The binder covers a patch of a Yersinia lytic transglycosylase domain-containing protein made up of two short strands, the loop that joins them and the neighboring helices. The binder itself is a helical minibinder of 81 residues.

Target sequence: MPEIILEAIIINESGGKPDARNINKNGSHDYGLMQINTINIDPLKSQGIIKNKQALMQPCTNIEAGAYLLSQKFKKHGYSWRAVGAYHSETAHYRDKYASKIMKIVNSGPDFAQRNASLLRSTPTY

Starting binder: QSMQKLSMKMMKEIQKKLKTEKQRDKFFKQAQKESDKLFEEADDDEDDEEDNRKILKIYRSVAAKILGKKAVKEIEEKILQ

A model of the two together, with the target as the first chain:
Amino acid sequence: MPEIILEAIIINESGGKPDARNINKNGSHDYGLMQINTINIDPLKSQGIIKNKQALMQPCTNIEAGAYLLSQKFKKHGYSWRAVGAYHSETAHYRDKYASKIMKIVNSGPDFAQRNASLLRSTPTY
Amino acid sequence: QSMQKLSMKMMKEIQKKLKTEKQRDKFFKQAQKESDKLFEEADDDEDDEEDNRKILKIYRSVAAKILGKKAVKEIEEKILQ
């Protein structure tokens, strides 16, 4: 499920823009290519993935952080679209809606498998 | 308590007082703009706690412009509980 899922999440979350930033209704912020939420900063620091939240603006660091968080969802929910949806929300309605969006992106993209490695090393143009 | 938790508490109370879609849109548009400027000016070696304190100040300032200083004082009193 590897690079094609990460690419689809990047497209959905930021459109490939490494400087994307958003404020959520609960006052938290989402940063970078995979829109990493600031509630994850302390866990990510504990794993040695980031030193501070500014590190999330670095493309490769952001993807590493997002991949780690997604891997935790796979551990919790199994290797499934449910886990992909849970990247966004554990609430079933929002989880399933998100999984459907990612699935549509995966199904609509030409040549995703060949391009996944390139997207992990650079920002896609769209 | 960390400044991140305090800013999220502040936002929760602000959301309760934003009554219209126009108020909500105005708040988030202005807060996003000021947060983006804060980020562009931040050092790579910045203290996350100080950055979160600046975010709290942004929420307070923008809320005061939309809801008034009295409403913000009520919110601040509640979150210090």
């Amino acid at each position: 499920m590897p690079e094609i899922i990460l690419e689809a999440i990047i497209i959905n979350e930021s459109g490939g823009k490494p400087d994307a930033r958003n404020i959520n209704k609960n006052g938290s912020h989402d940063y970078g290519l995979m829109q990493i939420n600031t509630i994850n900063i302390d866990p990510l620091k504990s794993q040695g993935i980031i030193k501070n939240k500014q590190a999330l603006m670095q493309p490769c660091t952001n993807i590493e952080a997002g991949a780690y968080l997604l891997s935790q969802k796979f551990k919790k929910h199994g290797y499934s679209w449910r886990a992909v949806g849970a990247y966004h929300s554990e609430t079933a309605h929002y989880r399933d809606k998100y999984a459907s969006k990612i699935m549509k992106i995966v199904n609509s993209g030409p040549d995703f498998a060949q391009r996944n490695a390139s997207l992990l090393r650079s920002t896609p143009t769209y | 308590q960390s400044m991140q938790k305090l800013s999220m508490k502040m936002m929760k109370e602000i959301q309760k007082k934003l009554k219209t879609e126009k108020q909500r849109d105005k708040f988030f548009k202005q807060a996003q703009k000021e947060s983006d400027k804060l980020f562009e000016e931040a050092d790579d070696d910045e203290d996350d706690e100080e950055d979160n304190r600046k975010i709290l100040k942004i929420y307070r300032s923008v809320a005061a412009k939309i809801l008034g200083k009295k409403a913000v004082k009520e919110i601040e009193e509640k979150i210090l509980q």

All structures and outcomes here are computed predictions, and none has been tested in the lab. Each mutant makes one swap in the working design, meaning the best binder so far, and is compared with it.

## F28A

The binder's F28, in helix 2, rests against target I23 and K25. Cutting it back to alanine is predicted to destabilize the complex severely, so phenylalanine stays. The mutant has no reliable placement from which to read new contacts, but a methyl group probably cannot replace the ring's broad nonpolar surface.

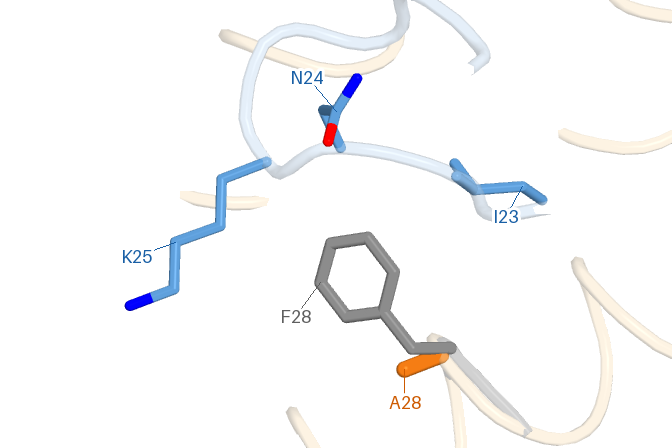
F28A laid onto the earlier pose near target I23, N24 and K25, with the old side chain gray, the new one orange and target residues blue. Throughout, dashed lines are the polar contacts of just the one model drawn; the text counts only contacts that most of the models share.

## S35N

Farther along helix 2, S35 just grazes target I23 and H29. Asparagine here is predicted to destabilize the complex and is dropped. How this mutant docks is uncertain, though the larger amide may crowd a space that suits serine.

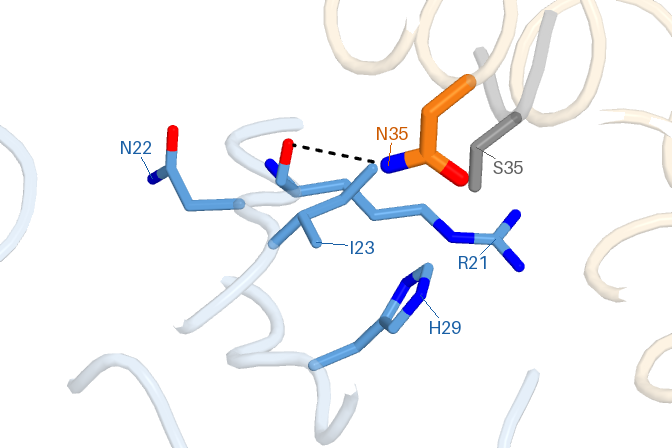
S35N beside target R21, N22, I23 and H29.

## Q32V

Valine replaces Q32, a helix 2 residue that lies against target I23 and hydrogen bonds to the backbone of R21 and I23. The prediction is a much less stable complex, and glutamine is retained. No dependable binding geometry emerges. Valine is short and has no polar group to offer the target strand, which likely accounts for the loss.

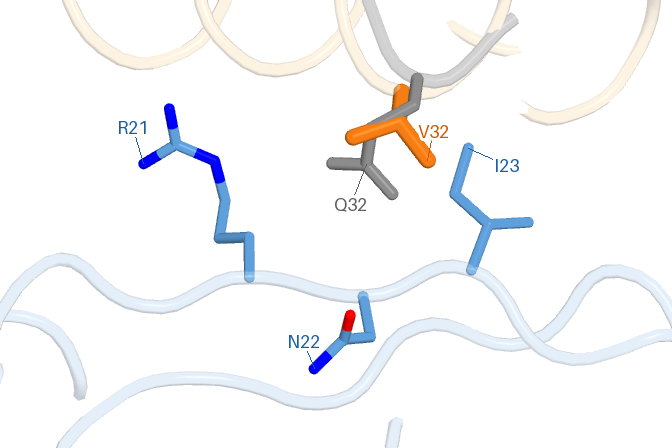
Q32V with target R21, N22 and I23.

## D48M

In helix 3, D48 forms a salt bridge with target K45, touches N52 and K53, and hydrogen bonds to the K53 backbone. Swapping it for methionine is predicted to stabilize the complex, and D48M enters the working design.

The methionine settles against a different partner, target I41. Binder F39 also gains contact with target K53, while binder Q4 loses its packing against target T38, and binder M8 against target G27 and S28. Covering a hydrophobic isoleucine may be worth more than polar interactions that compete with water.

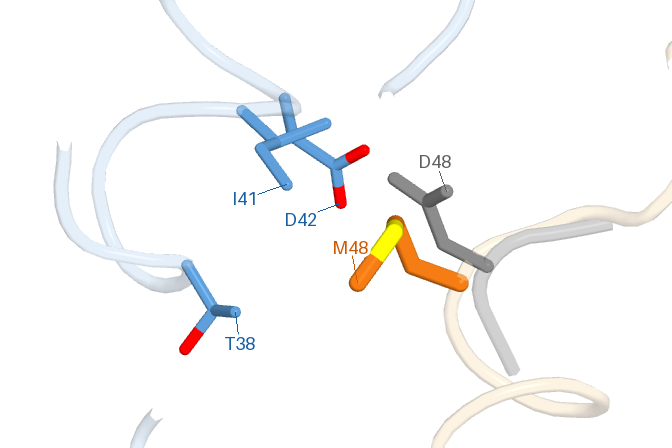
D48M near target T38, I41 and D42, with the old binder laid onto the new pose.

## A42S

A42 sits in the binder loop between helices 2 and 3, where it brushes target Q54. With serine, the complex is predicted to be more stable, so this swap is carried forward too. The new residue only skims target K53 and Q54, and those contacts do not explain the gain.

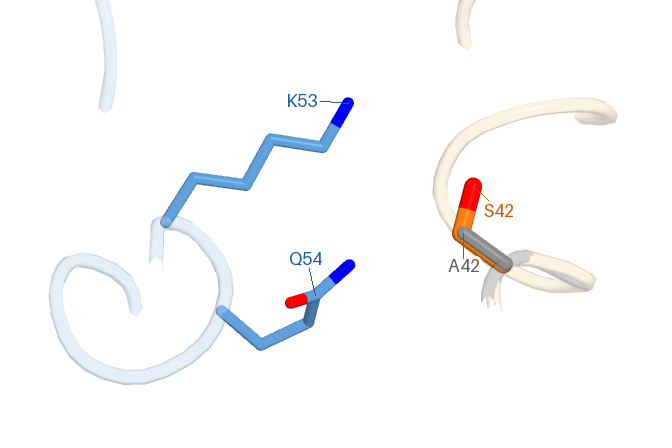
A42S next to target K53 and Q54.

## D51F

The binder's D51, in helix 3, lies against target K53 and forms a salt bridge with it. Phenylalanine in its place is predicted to stabilize the complex, making the working design D48M+A42S+D51F.

The ring keeps contact with target K53, which finds new polar partners in the binder loop: a salt bridge with E46 and a hydrogen bond with S42. The S42 backbone also bonds to target Q54. Binder F39 loses touch with target R21, and the backbone of binder D44 gives up a hydrogen bond to target N52. A plausible reading is that the ring covers the lysine's hydrocarbon stem while the loop satisfies its charged tip.

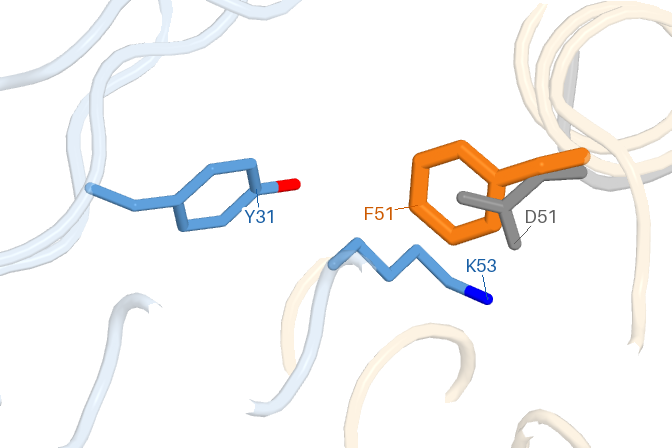
D51F with target Y31 and K53.

## S35P

This mutant puts proline at binder S35, which lightly contacts target I23 and H29. A large destabilization is predicted, and serine remains. The binder cannot be placed with confidence. Proline lacks the backbone NH that a helix needs, so it probably distorts helix 2 between its target-facing residues.

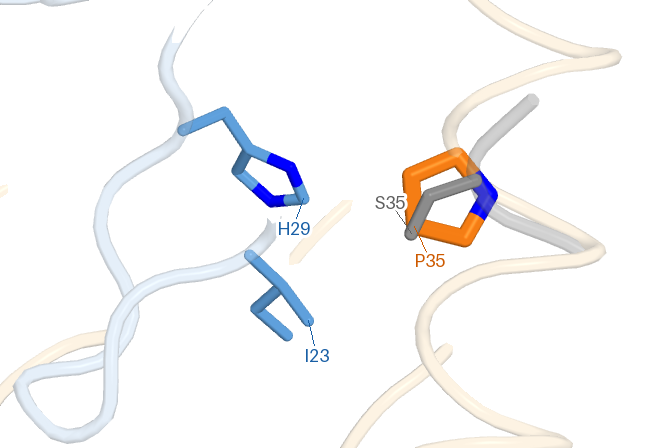
S35P beside target I23 and H29.

## A64L

A64, in binder helix 3, makes no lasting contact with the target. Leucine leaves predicted stability about the same and is not adopted. It finds no consistent partner either, presumably because the position lies outside the interface.

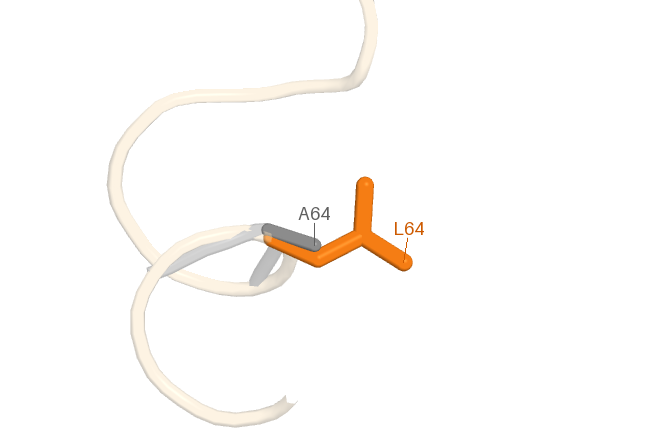
A64L, with no target residue close enough to draw.

## Y59K

Y59 in helix 3 presses against target I23 and G27 and hydrogen bonds to the G27 backbone. Changing it to lysine is predicted to destabilize the complex sharply, so the working design keeps tyrosine.

Lysine still bonds to target G27 but loses the ring's packing. Binder F28 also comes away from target I23, while the backbone of binder D43 gains a hydrogen bond to target K53. The bond to G27 apparently cannot do the job without an aromatic surface beside it.

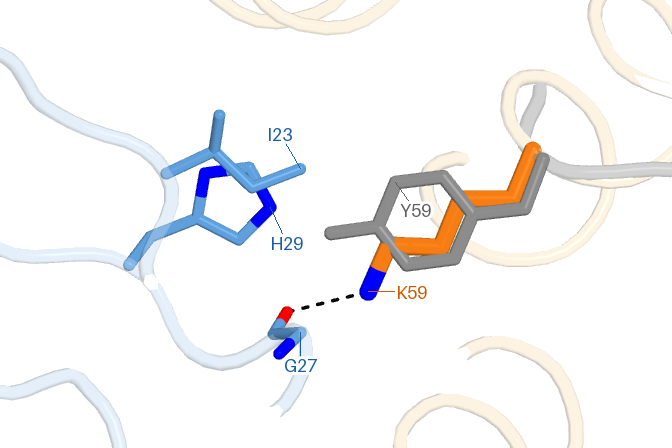
Y59K among target I23, G27 and H29.

## Q15R

In helix 1, Q15 hydrogen bonds to the backbone of target K25. Arginine has little predicted effect on stability, and the swap is set aside. It lies against K25 without that bond and brings two positive charges together, so the added packing may roughly offset those costs.

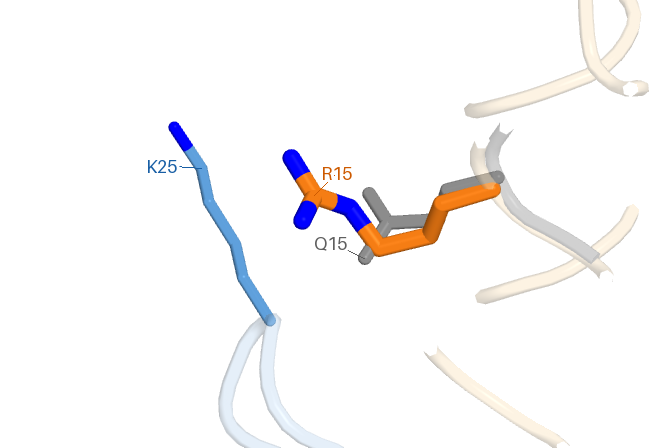
Q15R next to target K25.

## E49D

Aspartate shortens binder E49, a helix 3 residue with no regular partner on the target. The complex is predicted to be about as stable as before, and glutamate stays. D49 likewise makes no persistent contact, and keeping the charge probably leaves little for the target to notice.

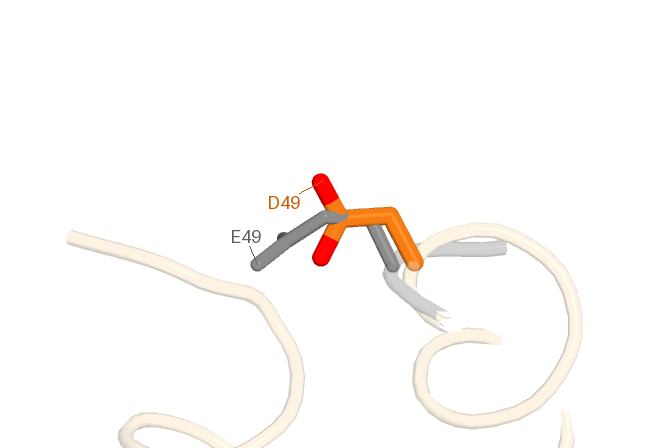
E49D, with no target residue near enough to show.

## Q4H

Near the start of helix 1, Q4 hydrogen bonds to target T38. A histidine swap is predicted to be essentially neutral and is not kept. The ring leans on target T38 and I39 in place of the bond, while binder M48 loses contact with T38. This looks like an even trade.

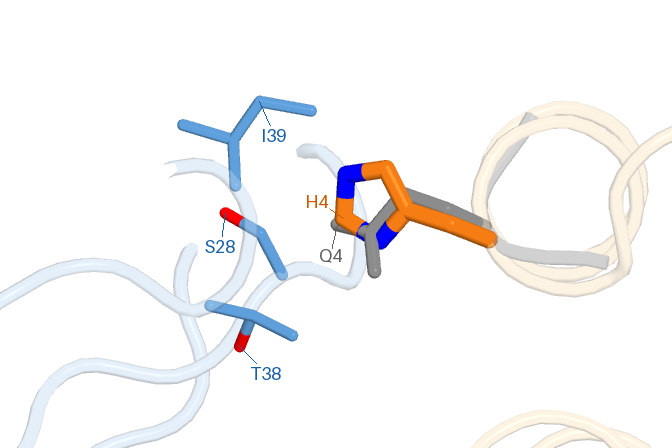
Q4H with target S28, T38 and I39.

## Y59I

Isoleucine now replaces binder Y59, the ring that covers target I23 and G27 and bonds to the G27 backbone. Predicted stability falls steeply, and tyrosine again remains.

I59 scarcely reaches target G27. Binder F28 loses target I23 and binder Q4 loses its bond to target T38, although the backbone of binder D43 gains one to target K53. Taken with the lysine mutant, this suggests that neither a hydrogen bond donor nor a compact hydrophobic group can substitute for tyrosine's combination of reach, ring and hydroxyl.

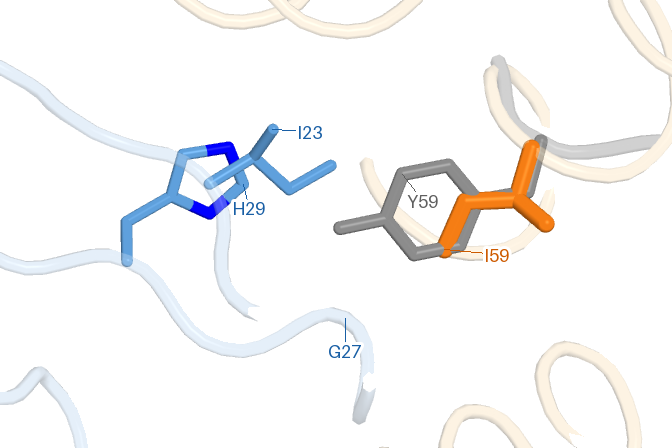
Y59I near target I23, G27 and H29.

## D44Y

The binder loop's D44 has only glancing contact with target N52 and Q54. Tyrosine is predicted neither to stabilize nor to destabilize the complex appreciably, leaving the working design as it is. The ring does rest on target Q54, but that contact may be too exposed to add much.

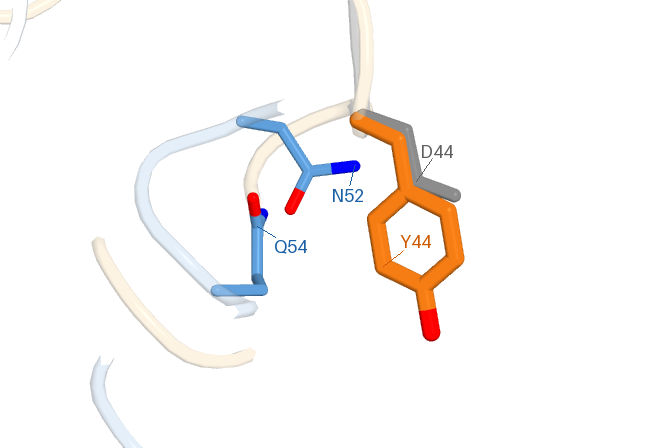
D44Y beside target N52 and Q54.

## M8T

M8, in helix 1, sits against N26 and G27 of the target loop. Threonine makes little difference to predicted stability and is not carried forward. It hydrogen bonds to the backbone of target N26, while binder Q4 loses its bond to target T38. The new bond may compensate for the lost contacts.

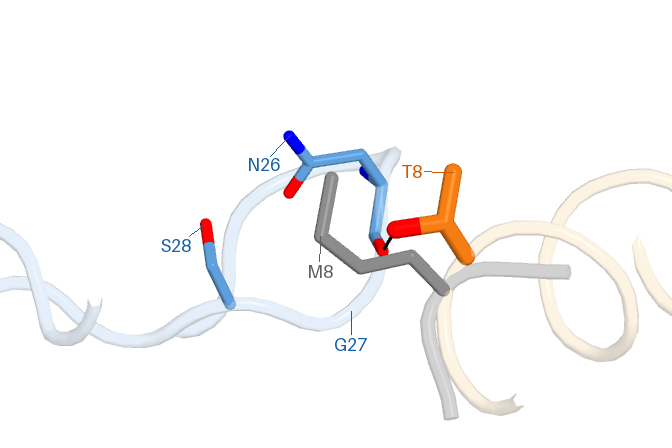
M8T with target N26, G27 and S28.

## M8L

Leucine takes the place of the same methionine over target N26 and G27. Predicted stability again holds about level, so M8 stays. Leucine touches both residues and also target S28, suggesting that one nonpolar side chain can stand in for the other here.

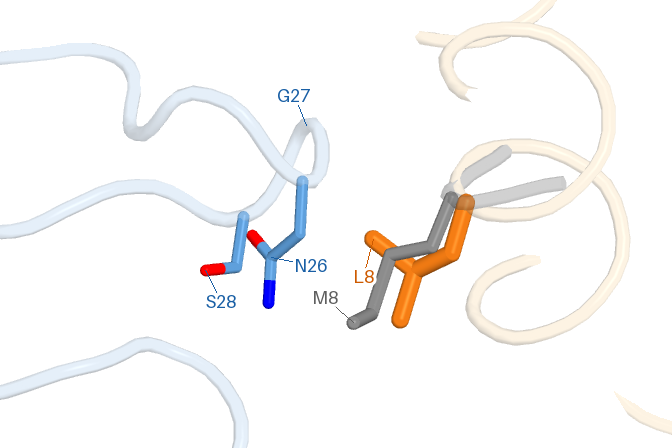
M8L with target N26, G27 and S28.

## The resulting design

The best design overall is A42S+D48M+D51F. It is predicted to form a far more stable complex than the starting binder, and its interface is modelled with confidence.

Final binder: QSMQKLSMKMMKEIQKKLKTEKQRDKFFKQAQKESDKLFEESDDDEDMEEFNRKILKIYRSVAAKILGKKAVKEIEEKILQ

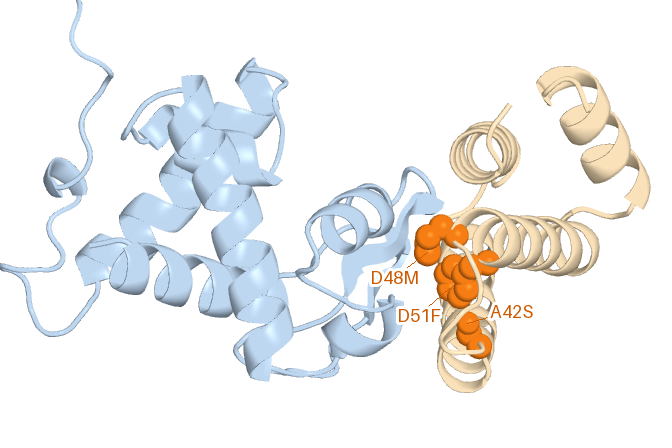
The whole final complex, with the target pale blue, the binder pale orange and the side chains of A42S+D48M+D51F as orange spheres.

## What this target wants

The predictions favor a binder that surrounds target I23 and the adjoining loop with an aromatic ring at binder position 28, a glutamine at 32 to reach the strand backbone, and a tyrosine at 59 that both packs and hydrogen bonds. Binder M11, F39 and I55 add packing and E40 pairs with target R21, though no swap tests their importance.

On the target's helices, the predictions favor hydrophobic side chains over aspartates: binder M48 against target I41, and binder F51 against target K53, with the binder's S42 and E46 supplying that lysine's polar partners. Binder positions 4, 8, 15, 44, 49 and 64 tolerate the swaps tried without a clear gain. The changes to avoid, by these predictions, are removing the ring at binder 28 or 59, trading the amide at 32 for a short nonpolar group, and replacing the small serine at 35 with asparagine or, especially, proline.